User: A tryptophan in a loop marks this site on a PPOX class F420-dependent oxidoreductase, and the binder is an antibody Fv.

Target: MAVKLTDEQAKLLRDAKSFIHLATINKDGSPQVSPVWVDFDGTNVVINSEQKRRKVRNMKRDPRVSFSVQDPANPYHYVEIRGRVIEITPNGGFEGIDRLAKKYMGVDKYPGNQPGDVRVIIKIEPEHITGMG

Starting design: VH: QVQLQQPGAELVKPGASVKLSCKASGYNFTYNMMHWVKQRPGRGLEWIGRIIPQDGDTAYNEKFKSKATLQVDKPSSTAYMQLSSLTSEDSAVYYCARIGPPEDDAATYWGQGTTLTVSS VL: QAVVTQESALTTSPGETVTLTCRSSTGAVTMANYANWVQEKPDHLFTGLIGGTSSRNPGVPARFSGSLIGDKAALTITGGQTEDEAIYFCALWYDNHYVFGGGTKLTVL

The two are predicted to dock like this:
């Protein structure tokens, strides 16, 4: 069941230079956790990755995800979200990582792409939200 | 195997300009940010600036904004830093460094440094 | 202008664990500061150790680890060795540029 973020929770994902610590499910059921840049489109959590990454393969196989995110300005202010991947698309993927690079690095073009990379936009529908602060 | 090759030394006169080179190999030069760093004896490291070879975008430490100019030659995978109006304060070791982006390859590689001596 | 502060000197012994810290004048160090650790050995030999706070460079021994501890970035050497005697610099990213710390001289006795 989809749930709505408060304005403060949405700002933490959209505006702050926060990292989500994204948990995905490996093939054998064990967890994988990694720090990831994040955005918010008004409804869903938005992340960007390269299609060959383990987290992307995990999310394609099993859409269940969870993450925490701390406010970079206040480490006692955080949000935990359990969610479900509802979209993985290459459409607009390179533009998406460039937008995140502008937010997080202050540059117009993401300086980490390699020839042959395929960037994907991943949308996560929040199902359960908890937090502090 | 990532390598950043710099000339070992340059000797120049006060008031002149010099163009220091950094030839990259073993990674995708065009899509990776290159940084330049100054080290003087007994003084830690000073970040000079960085350049993104893909579009030539630069940012500079204010202290070096009128001193340093960063450029690249993409076909040769070579980064350049020009230092102008040289004084004895510019005598230092200058490094190029590829400091990786956090979302992908965060690995950091340094050149061996060029020792610049400004002497009459 | 942000200032990045490191211990000026630390002493350890072979086999001991030592932690070097990296503090920001602007507040707590976060993942968005992309803490970077480099080792300088004699003759200006620089070796990148850690990038993006915790990512070990290829070929760097497993005894080196990076993390955030409290409000600082940290480099931990677990089971230090005599060849780890060196100067260690951290660098923190601030929007579009890096600022280096003053360096920590690690002595291994």
């Amino acid at each position: 069941m989809a749930v709505k973020l408060t304005d403060e929770q949405a700002k933490l994902l959209r505006d702050a230079k926060s990292f989500i610590h994204l948990a995905t499910i490996n093939k054998d059921g064990s967890p994988q956790v990694s720090p990831v840049w994040v955005d918010f489109d008004g409804t869903n959590v938005v992340i960007n990755s390269e299609q060959k990454r383990r987290k992307v393969r995990n999310m394609k196989r099993d859409p269940r995800v969870s993450f925490s995110v701390q406010d970079p300005a206040n480490p006692y202010h955080y949000v935990e979200i359990r969610g479900r991947v509802i979209e993985i698309t290459p459409n607009g993927g390179f533009e998406g990582i460039d937008r995140l690079a502008k937010k997080y690095m202050g540059v117009d073009k993401y300086p980490g792409n390699q020839p042959g990379d395929v960037r994907v936009i991943i949308k996560i529908e929040p199902e359960h939200i908890t937090g502090m602060g | 195997q990532v390598q950043l090759q710099q000339p070992g030394a340059e000797l120049v006169k006060p008031g002149a300009s010099v163009k220091l080179s950094c030839k990259a190999s073993g990674y995708n030069f065009t899509y990776n940010m290159m940084h330049w760093v100054k080290q003087r004896p007994g003084r830690g490291l000073e970040w000079i600036g960085r350049i993104i070879p893909q579009d030539g975008d630069t940012a500079y430490n204010e202290k070096f904004k009128s001193k340093a100019t960063l450029q690249v030659d993409k076909p040769s995978s070579t980064a350049y830093m020009q230092l102008s109006s040289l004084t004895s304060e510019d005598s230092a070791v200058y490094y190029c460094a590829r400091i990786g982006p956090p979302e992908d390859d965060a690995a950091t590689y340094w050149g061996q440094g060029t020792t610049l001596t400004v002497s009459s | 202008q942000a200032v990045v502060t490191q211990e000026s000197a630390l002493t350890t012994s072979p086999g001991e664990t030592v932690t070097l810290t990296c503090r920001s004048s602007t507040g707590a160090v976060t993942m968005a500061n992309y803490a970077n650790w480099v080792q300088e050995k004699p003759d200006h030999l620089f070796t990148g150790l850690i990038g993006g706070t915790s990512s070990r460079n290829p070929g760097v021994p497993a005894r080196f680890s990076g993390s955030l501890i409290g409000d600082k970035a940290a480099l931990t050497i677990t089971g230090g060795q005599t060849e780890d005697e060196a100067i260690y610099f951290c660098a923190l990213w601030y929007d579009n540029h890096y600022v280096f710390g003053g360096g920590t001289k690690l002595t291994v006795l």

How does the antibody sit?

Expert: Predictions supply every structure and binding verdict here; nothing is measured. Numbering is sequential along each chain, and residues without a chain label are the target's. The tryptophan, W37, meets CDR-H3. CDR-H1 and CDR-H2 follow the loop from V107 to P115, while the light chain covers F19, Y104 and M105. Each mutant is compared with the working design, the best so far.

User: What does heavy-chain D57M do?

Expert: It is expected to hurt. The CDR-H2 aspartate only grazes V107, and the mutant cannot be placed reliably, so the cause is unclear.

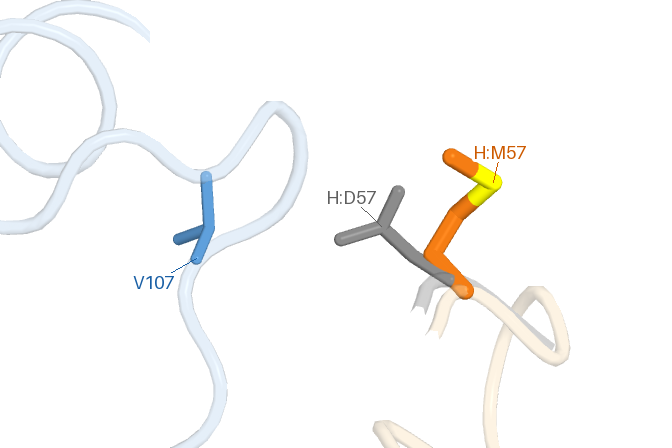
Heavy-chain D57M near V107, with the old side chain gray, the new one orange and target residues blue. The close-ups each come from a single predicted structure, whose polar contacts are dashed; the discussion ignores those that don't recur across predictions.

User: And heavy-chain R50K, in the same loop?

Expert: This replacement is predicted to be neutral and is not adopted. Arginine just brushes G106 and V107. Lysine preserves the charge, but its pose is uncertain.

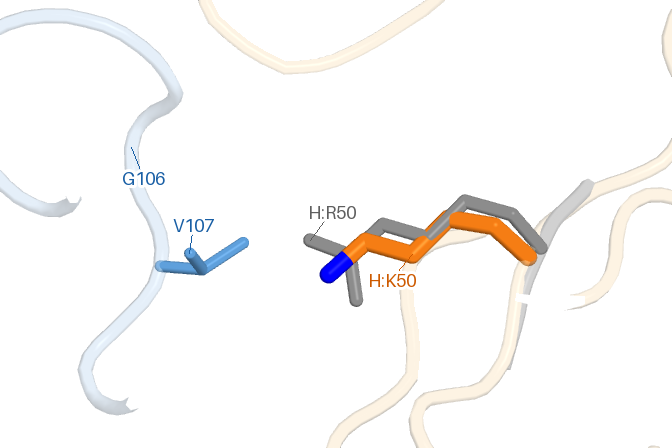
Heavy-chain R50K near G106 and V107.

User: What about light-chain A32L?

Expert: It is predicted to be harmless, without benefit. In CDR-L1, leucine rests against K17, F19 and Y104, where alanine only skims K17 and F19. Light-chain T30 loses P72, perhaps offsetting that gain, and alanine stays.

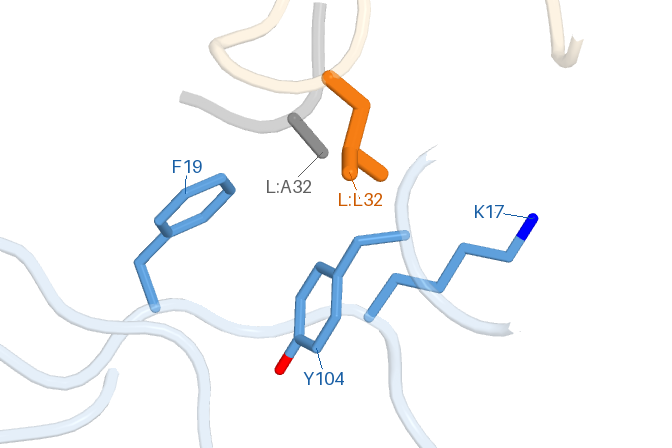
Light-chain A32L with K17, F19 and Y104.

User: How does light-chain W93Y fare?

Expert: It outperforms in silico and becomes the working design. Both CDR-L3 rings lie against M105, but tyrosine also hydrogen-bonds to its backbone, a plausible source of the gain.

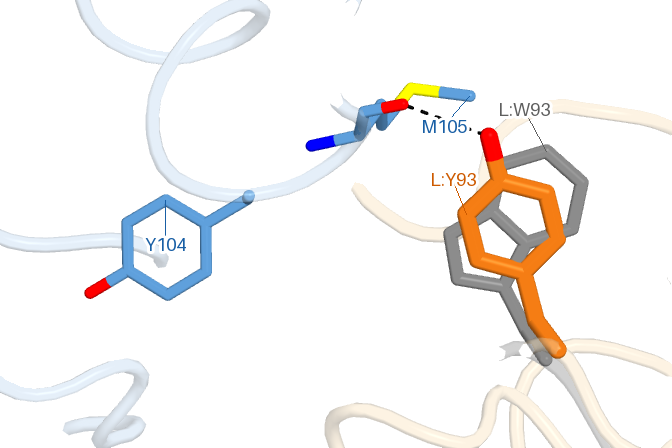
Light-chain W93Y with Y104 and M105.

User: What happens with light-chain Y34W?

Expert: It is expected to reduce affinity sharply. This CDR-L1 tyrosine touches F19 and hydrogen-bonds to the Y104 backbone. Tryptophan yields no dependable pose, possibly because its larger ring does not fit.

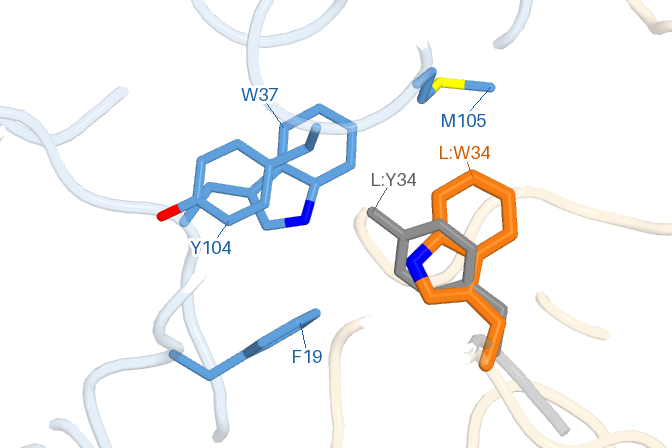
Light-chain Y34W amid F19, W37, Y104 and M105.

User: And heavy-chain P102I together with heavy-chain D104A?

Expert: The pair is predicted to be deleterious. In CDR-H3, isoleucine gives up proline's contacts with W37 and M105. Alanine loses aspartate's salt bridges to R53 and R119 and its hydrogen bond to Y110. Heavy-chain E103 takes over the arginines, apparently without compensating fully. Neither replacement can be blamed alone.

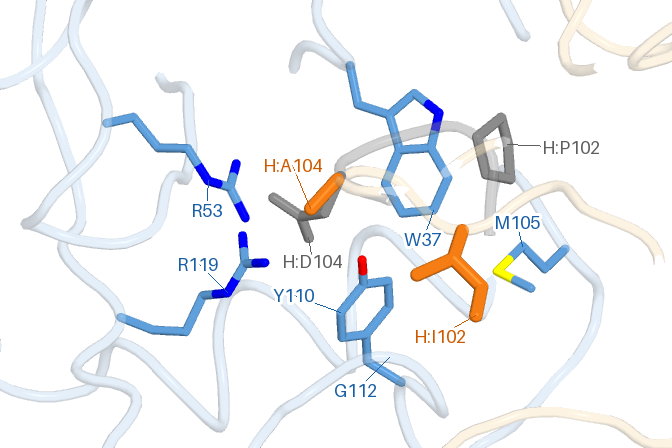
Heavy-chain P102I and D104A with W37, R53, M105, Y110 and R119.

User: What about heavy-chain M33S?

Expert: It is expected to hurt badly. The CDR-H1 methionine leans on P111, and serine is probably too small and polar to substitute, though the mutant's pose is unresolved.

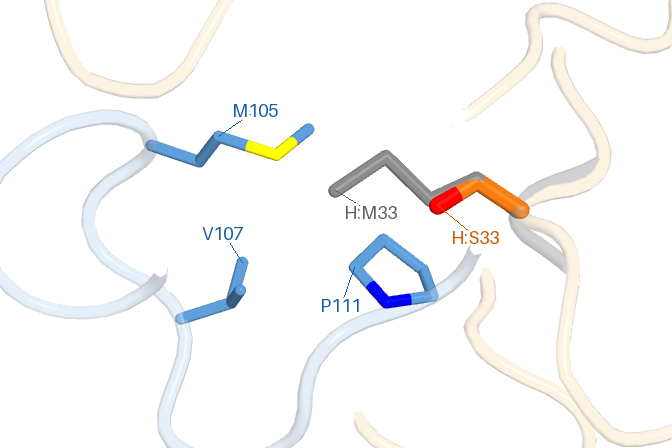
Heavy-chain M33S, overlaid on the earlier design's pose, near M105, V107 and P111.

User: How about heavy-chain P101I with light-chain M31E?

Expert: Together they are expected to enhance affinity greatly, and both enter the working design. The CDR-H3 isoleucine adds P111 to proline's contacts with Y110 and G112. The CDR-L1 glutamate keeps methionine's contact with F19 and trades P35 for a hydrogen bond to H21. Heavy-chain N32 also gains a backbone hydrogen bond with P111. The credit cannot be divided.

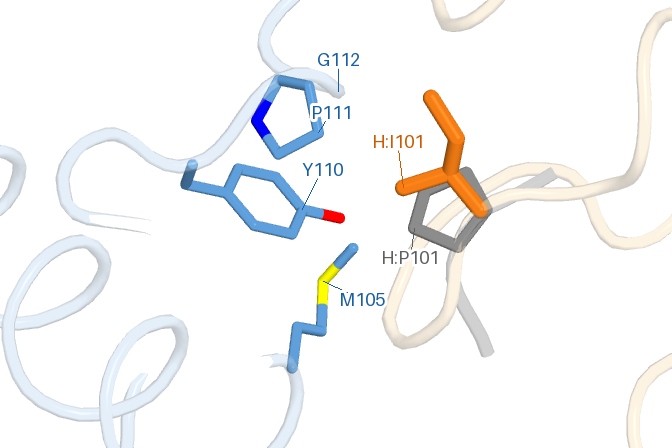
Heavy-chain P101I with M105, Y110, P111 and G112.

User: And heavy-chain D104Q with light-chain Y34G?

Expert: This mutant underperforms in silico. Glutamine hydrogen-bonds to the G112 backbone, whereas aspartate in this model only skirts R53, Y110, G112 and Q114. Glycine forfeits tyrosine's contact with F19 and its hydrogen bond, here to W37. Losing the charge, the ring or both could be responsible.

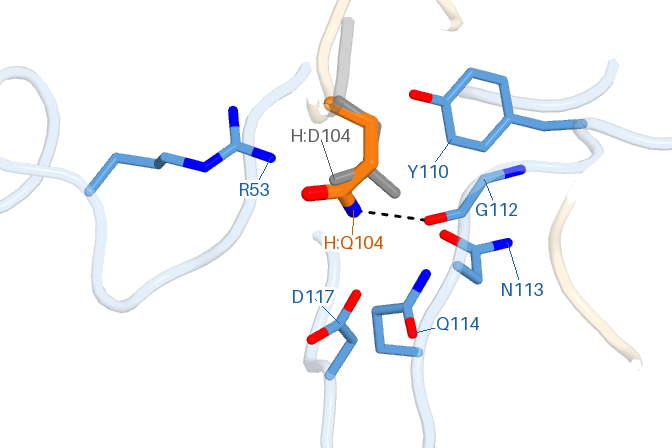
Heavy-chain D104Q near R53, Y110, G112 and Q114.

User: What does heavy-chain Y31L do?

Expert: It is predicted to be very harmful. In CDR-H1, leucine still touches N113 and Q114 but loses P115 and the backbone hydrogen bond to Q114. A broad ring may cover this loop better.

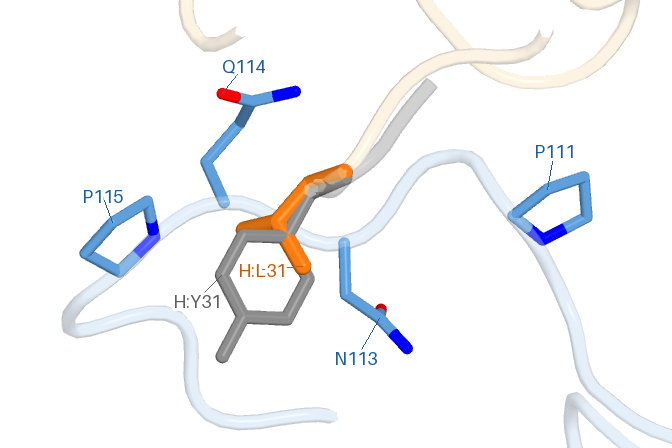
Heavy-chain Y31L with N113, Q114 and P115.

User: And heavy-chain D55T?

Expert: It is expected to help and is carried forward. Either CDR-H2 side chain makes only glancing contact with K109. Elsewhere, heavy-chain I101 gains M105 and heavy-chain Y31 shifts toward G112, but the contacts offer no clear explanation.

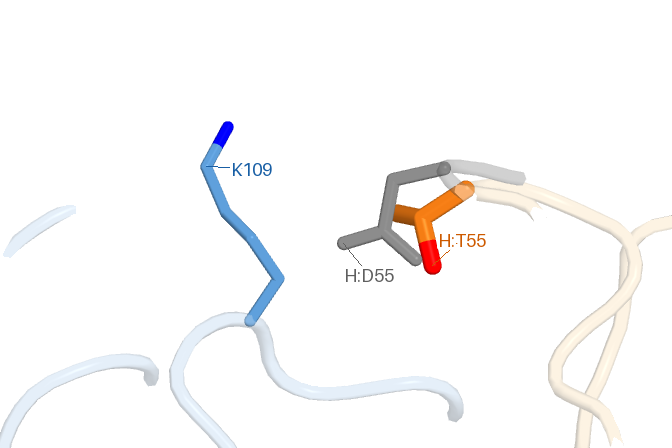
Heavy-chain D55T beside K109.

User: What about heavy-chain M33Q?

Expert: Glutamine is predicted to be strongly deleterious. It reaches P111 as methionine does, but its polar amide probably suits that nonpolar ring poorly. Heavy-chain E103 also loses backbone hydrogen bonds to R53 and Y110.

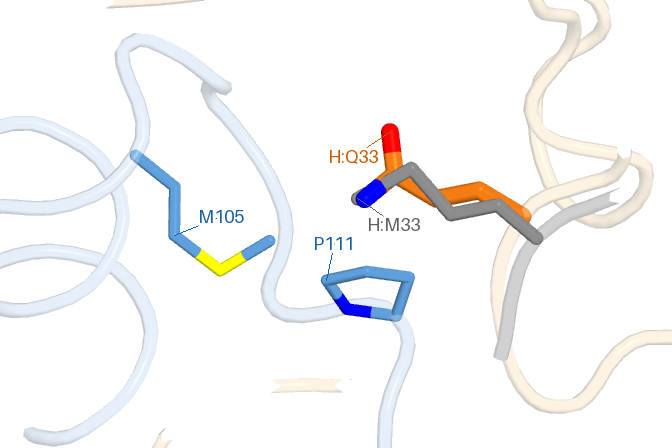
Heavy-chain M33Q with M105 and P111.

User: How does heavy-chain N32Y compare?

Expert: It underperforms in silico by a wide margin. Tyrosine gains a hydrogen bond to Q114, but the backbone bond between this CDR-H1 position and P111 disappears, and heavy-chain P102 leaves W37 and M105. The extra bulk may unseat the loops.

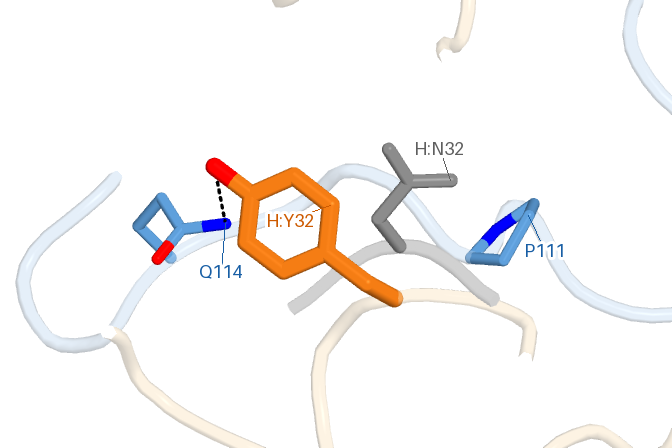
Heavy-chain N32Y with P111 and Q114.

User: And heavy-chain I101F?

Expert: Affinity is expected to be reduced. Isoleucine now touches both M105 and P111, whereas phenylalanine keeps only M105. Neighboring heavy-chain P102 loses contacts too, suggesting the ring is an awkward fit.

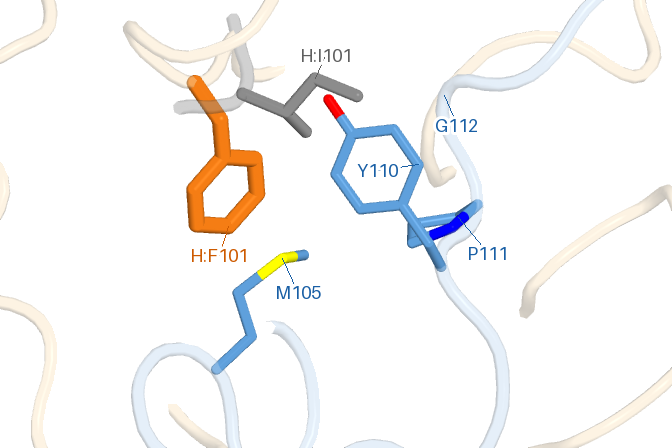
Heavy-chain I101F with M105, Y110, P111 and G112.

User: What happens with heavy-chain D104T?

Expert: It is expected to hurt severely. Threonine hydrogen-bonds to Y110 and the G112 backbone but gives up aspartate's salt bridge to R53. Negative charge seems to matter here, consistent with the mutants carrying alanine or glutamine.

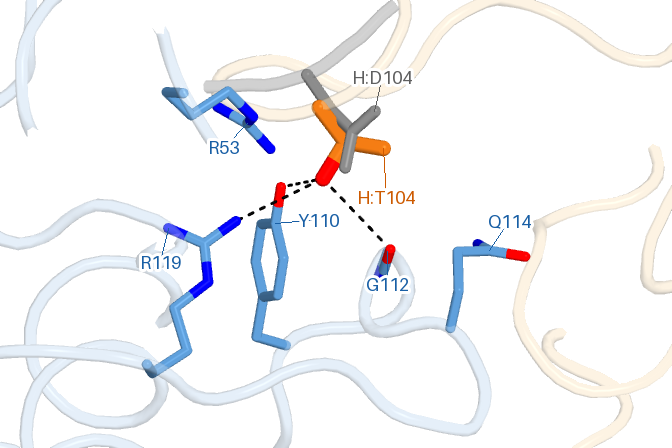
Heavy-chain D104T with R53, Y110, G112 and R119.

User: What about light-chain Y34F?

Expert: It is predicted to be beneficial and joins the working design. Removing the hydroxyl sacrifices the hydrogen bond to the Y104 backbone, but the ring now nestles against Y104 and M105 as well as F19. This patch appears to favor a nonpolar ring smaller than tryptophan's.

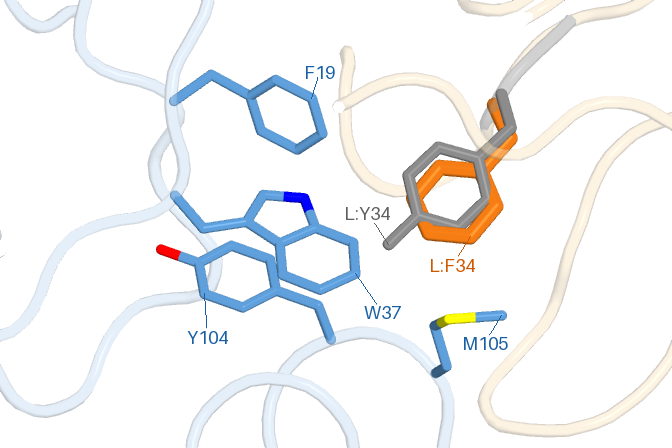
Light-chain Y34F amid F19, W37, Y104 and M105.

User: And heavy-chain M33L?

Expert: Leucine is predicted to be harmful. It retains the P111 contact, but heavy-chain N28 loses P115 and heavy-chain E103 loses V36. Given serine and glutamine too, the position seems to need methionine's flexible, unbranched shape as well as its nonpolar character.

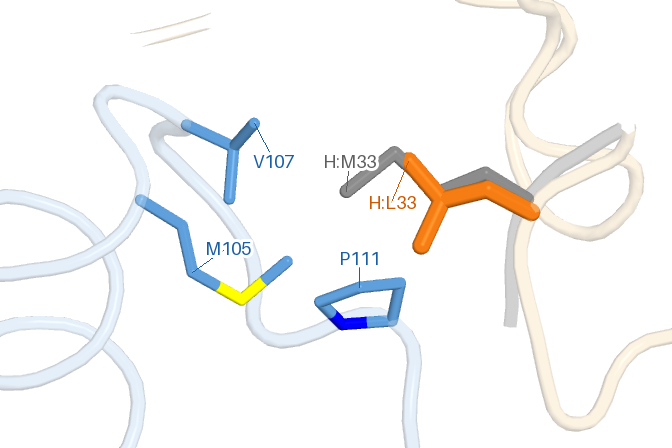
Heavy-chain M33L with M105, V107 and P111.

User: Which design is best overall?

Expert: The one combining heavy-chain D55T and P101I with light-chain M31E, Y34F and W93Y. It far outperforms the start in silico, and its interface is modelled with confidence.

Final design: VH: QVQLQQPGAELVKPGASVKLSCKASGYNFTYNMMHWVKQRPGRGLEWIGRIIPQTGDTAYNEKFKSKATLQVDKPSSTAYMQLSSLTSEDSAVYYCARIGIPEDDAATYWGQGTTLTVSS VL: QAVVTQESALTTSPGETVTLTCRSSTGAVTEANFANWVQEKPDHLFTGLIGGTSSRNPGVPARFSGSLIGDKAALTITGGQTEDEAIYFCALYYDNHYVFGGGTKLTVL

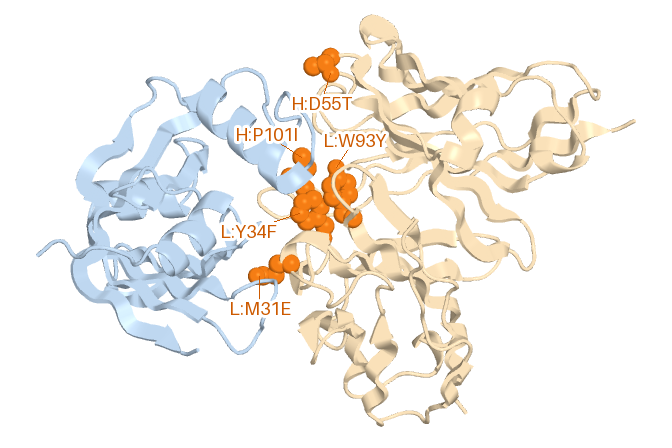
The final complex, with the target pale blue, the binder pale orange and changed side chains as orange spheres.

User: What does this target want from a binder?

Expert: The predictions favor close nonpolar contact around P111 and M105, from heavy-chain M33 and I101. Along the loop through Q114, they favor an aromatic ring at heavy-chain position 31 and compact heavy-chain N32, whose backbone bonds to P111. R53 and R119 are best met by the negative charge of heavy-chain D104.

Light-chain F34 suits the patch of F19, Y104 and M105, and light-chain Y93 adds a hydrogen bond to the M105 backbone. Light-chain E31 suits H21, though its benefit, like that of heavy-chain I101, appears only in their joint mutant. Heavy-chain T55 is favored for unclear reasons.

The predictions discourage polar or branched replacements for heavy-chain M33, neutralizing heavy-chain D104, and bulkier rings at heavy-chain positions 32 and 101 or light-chain position 34. A new hydrogen bond is not enough if it costs a salt bridge or the fit of a loop.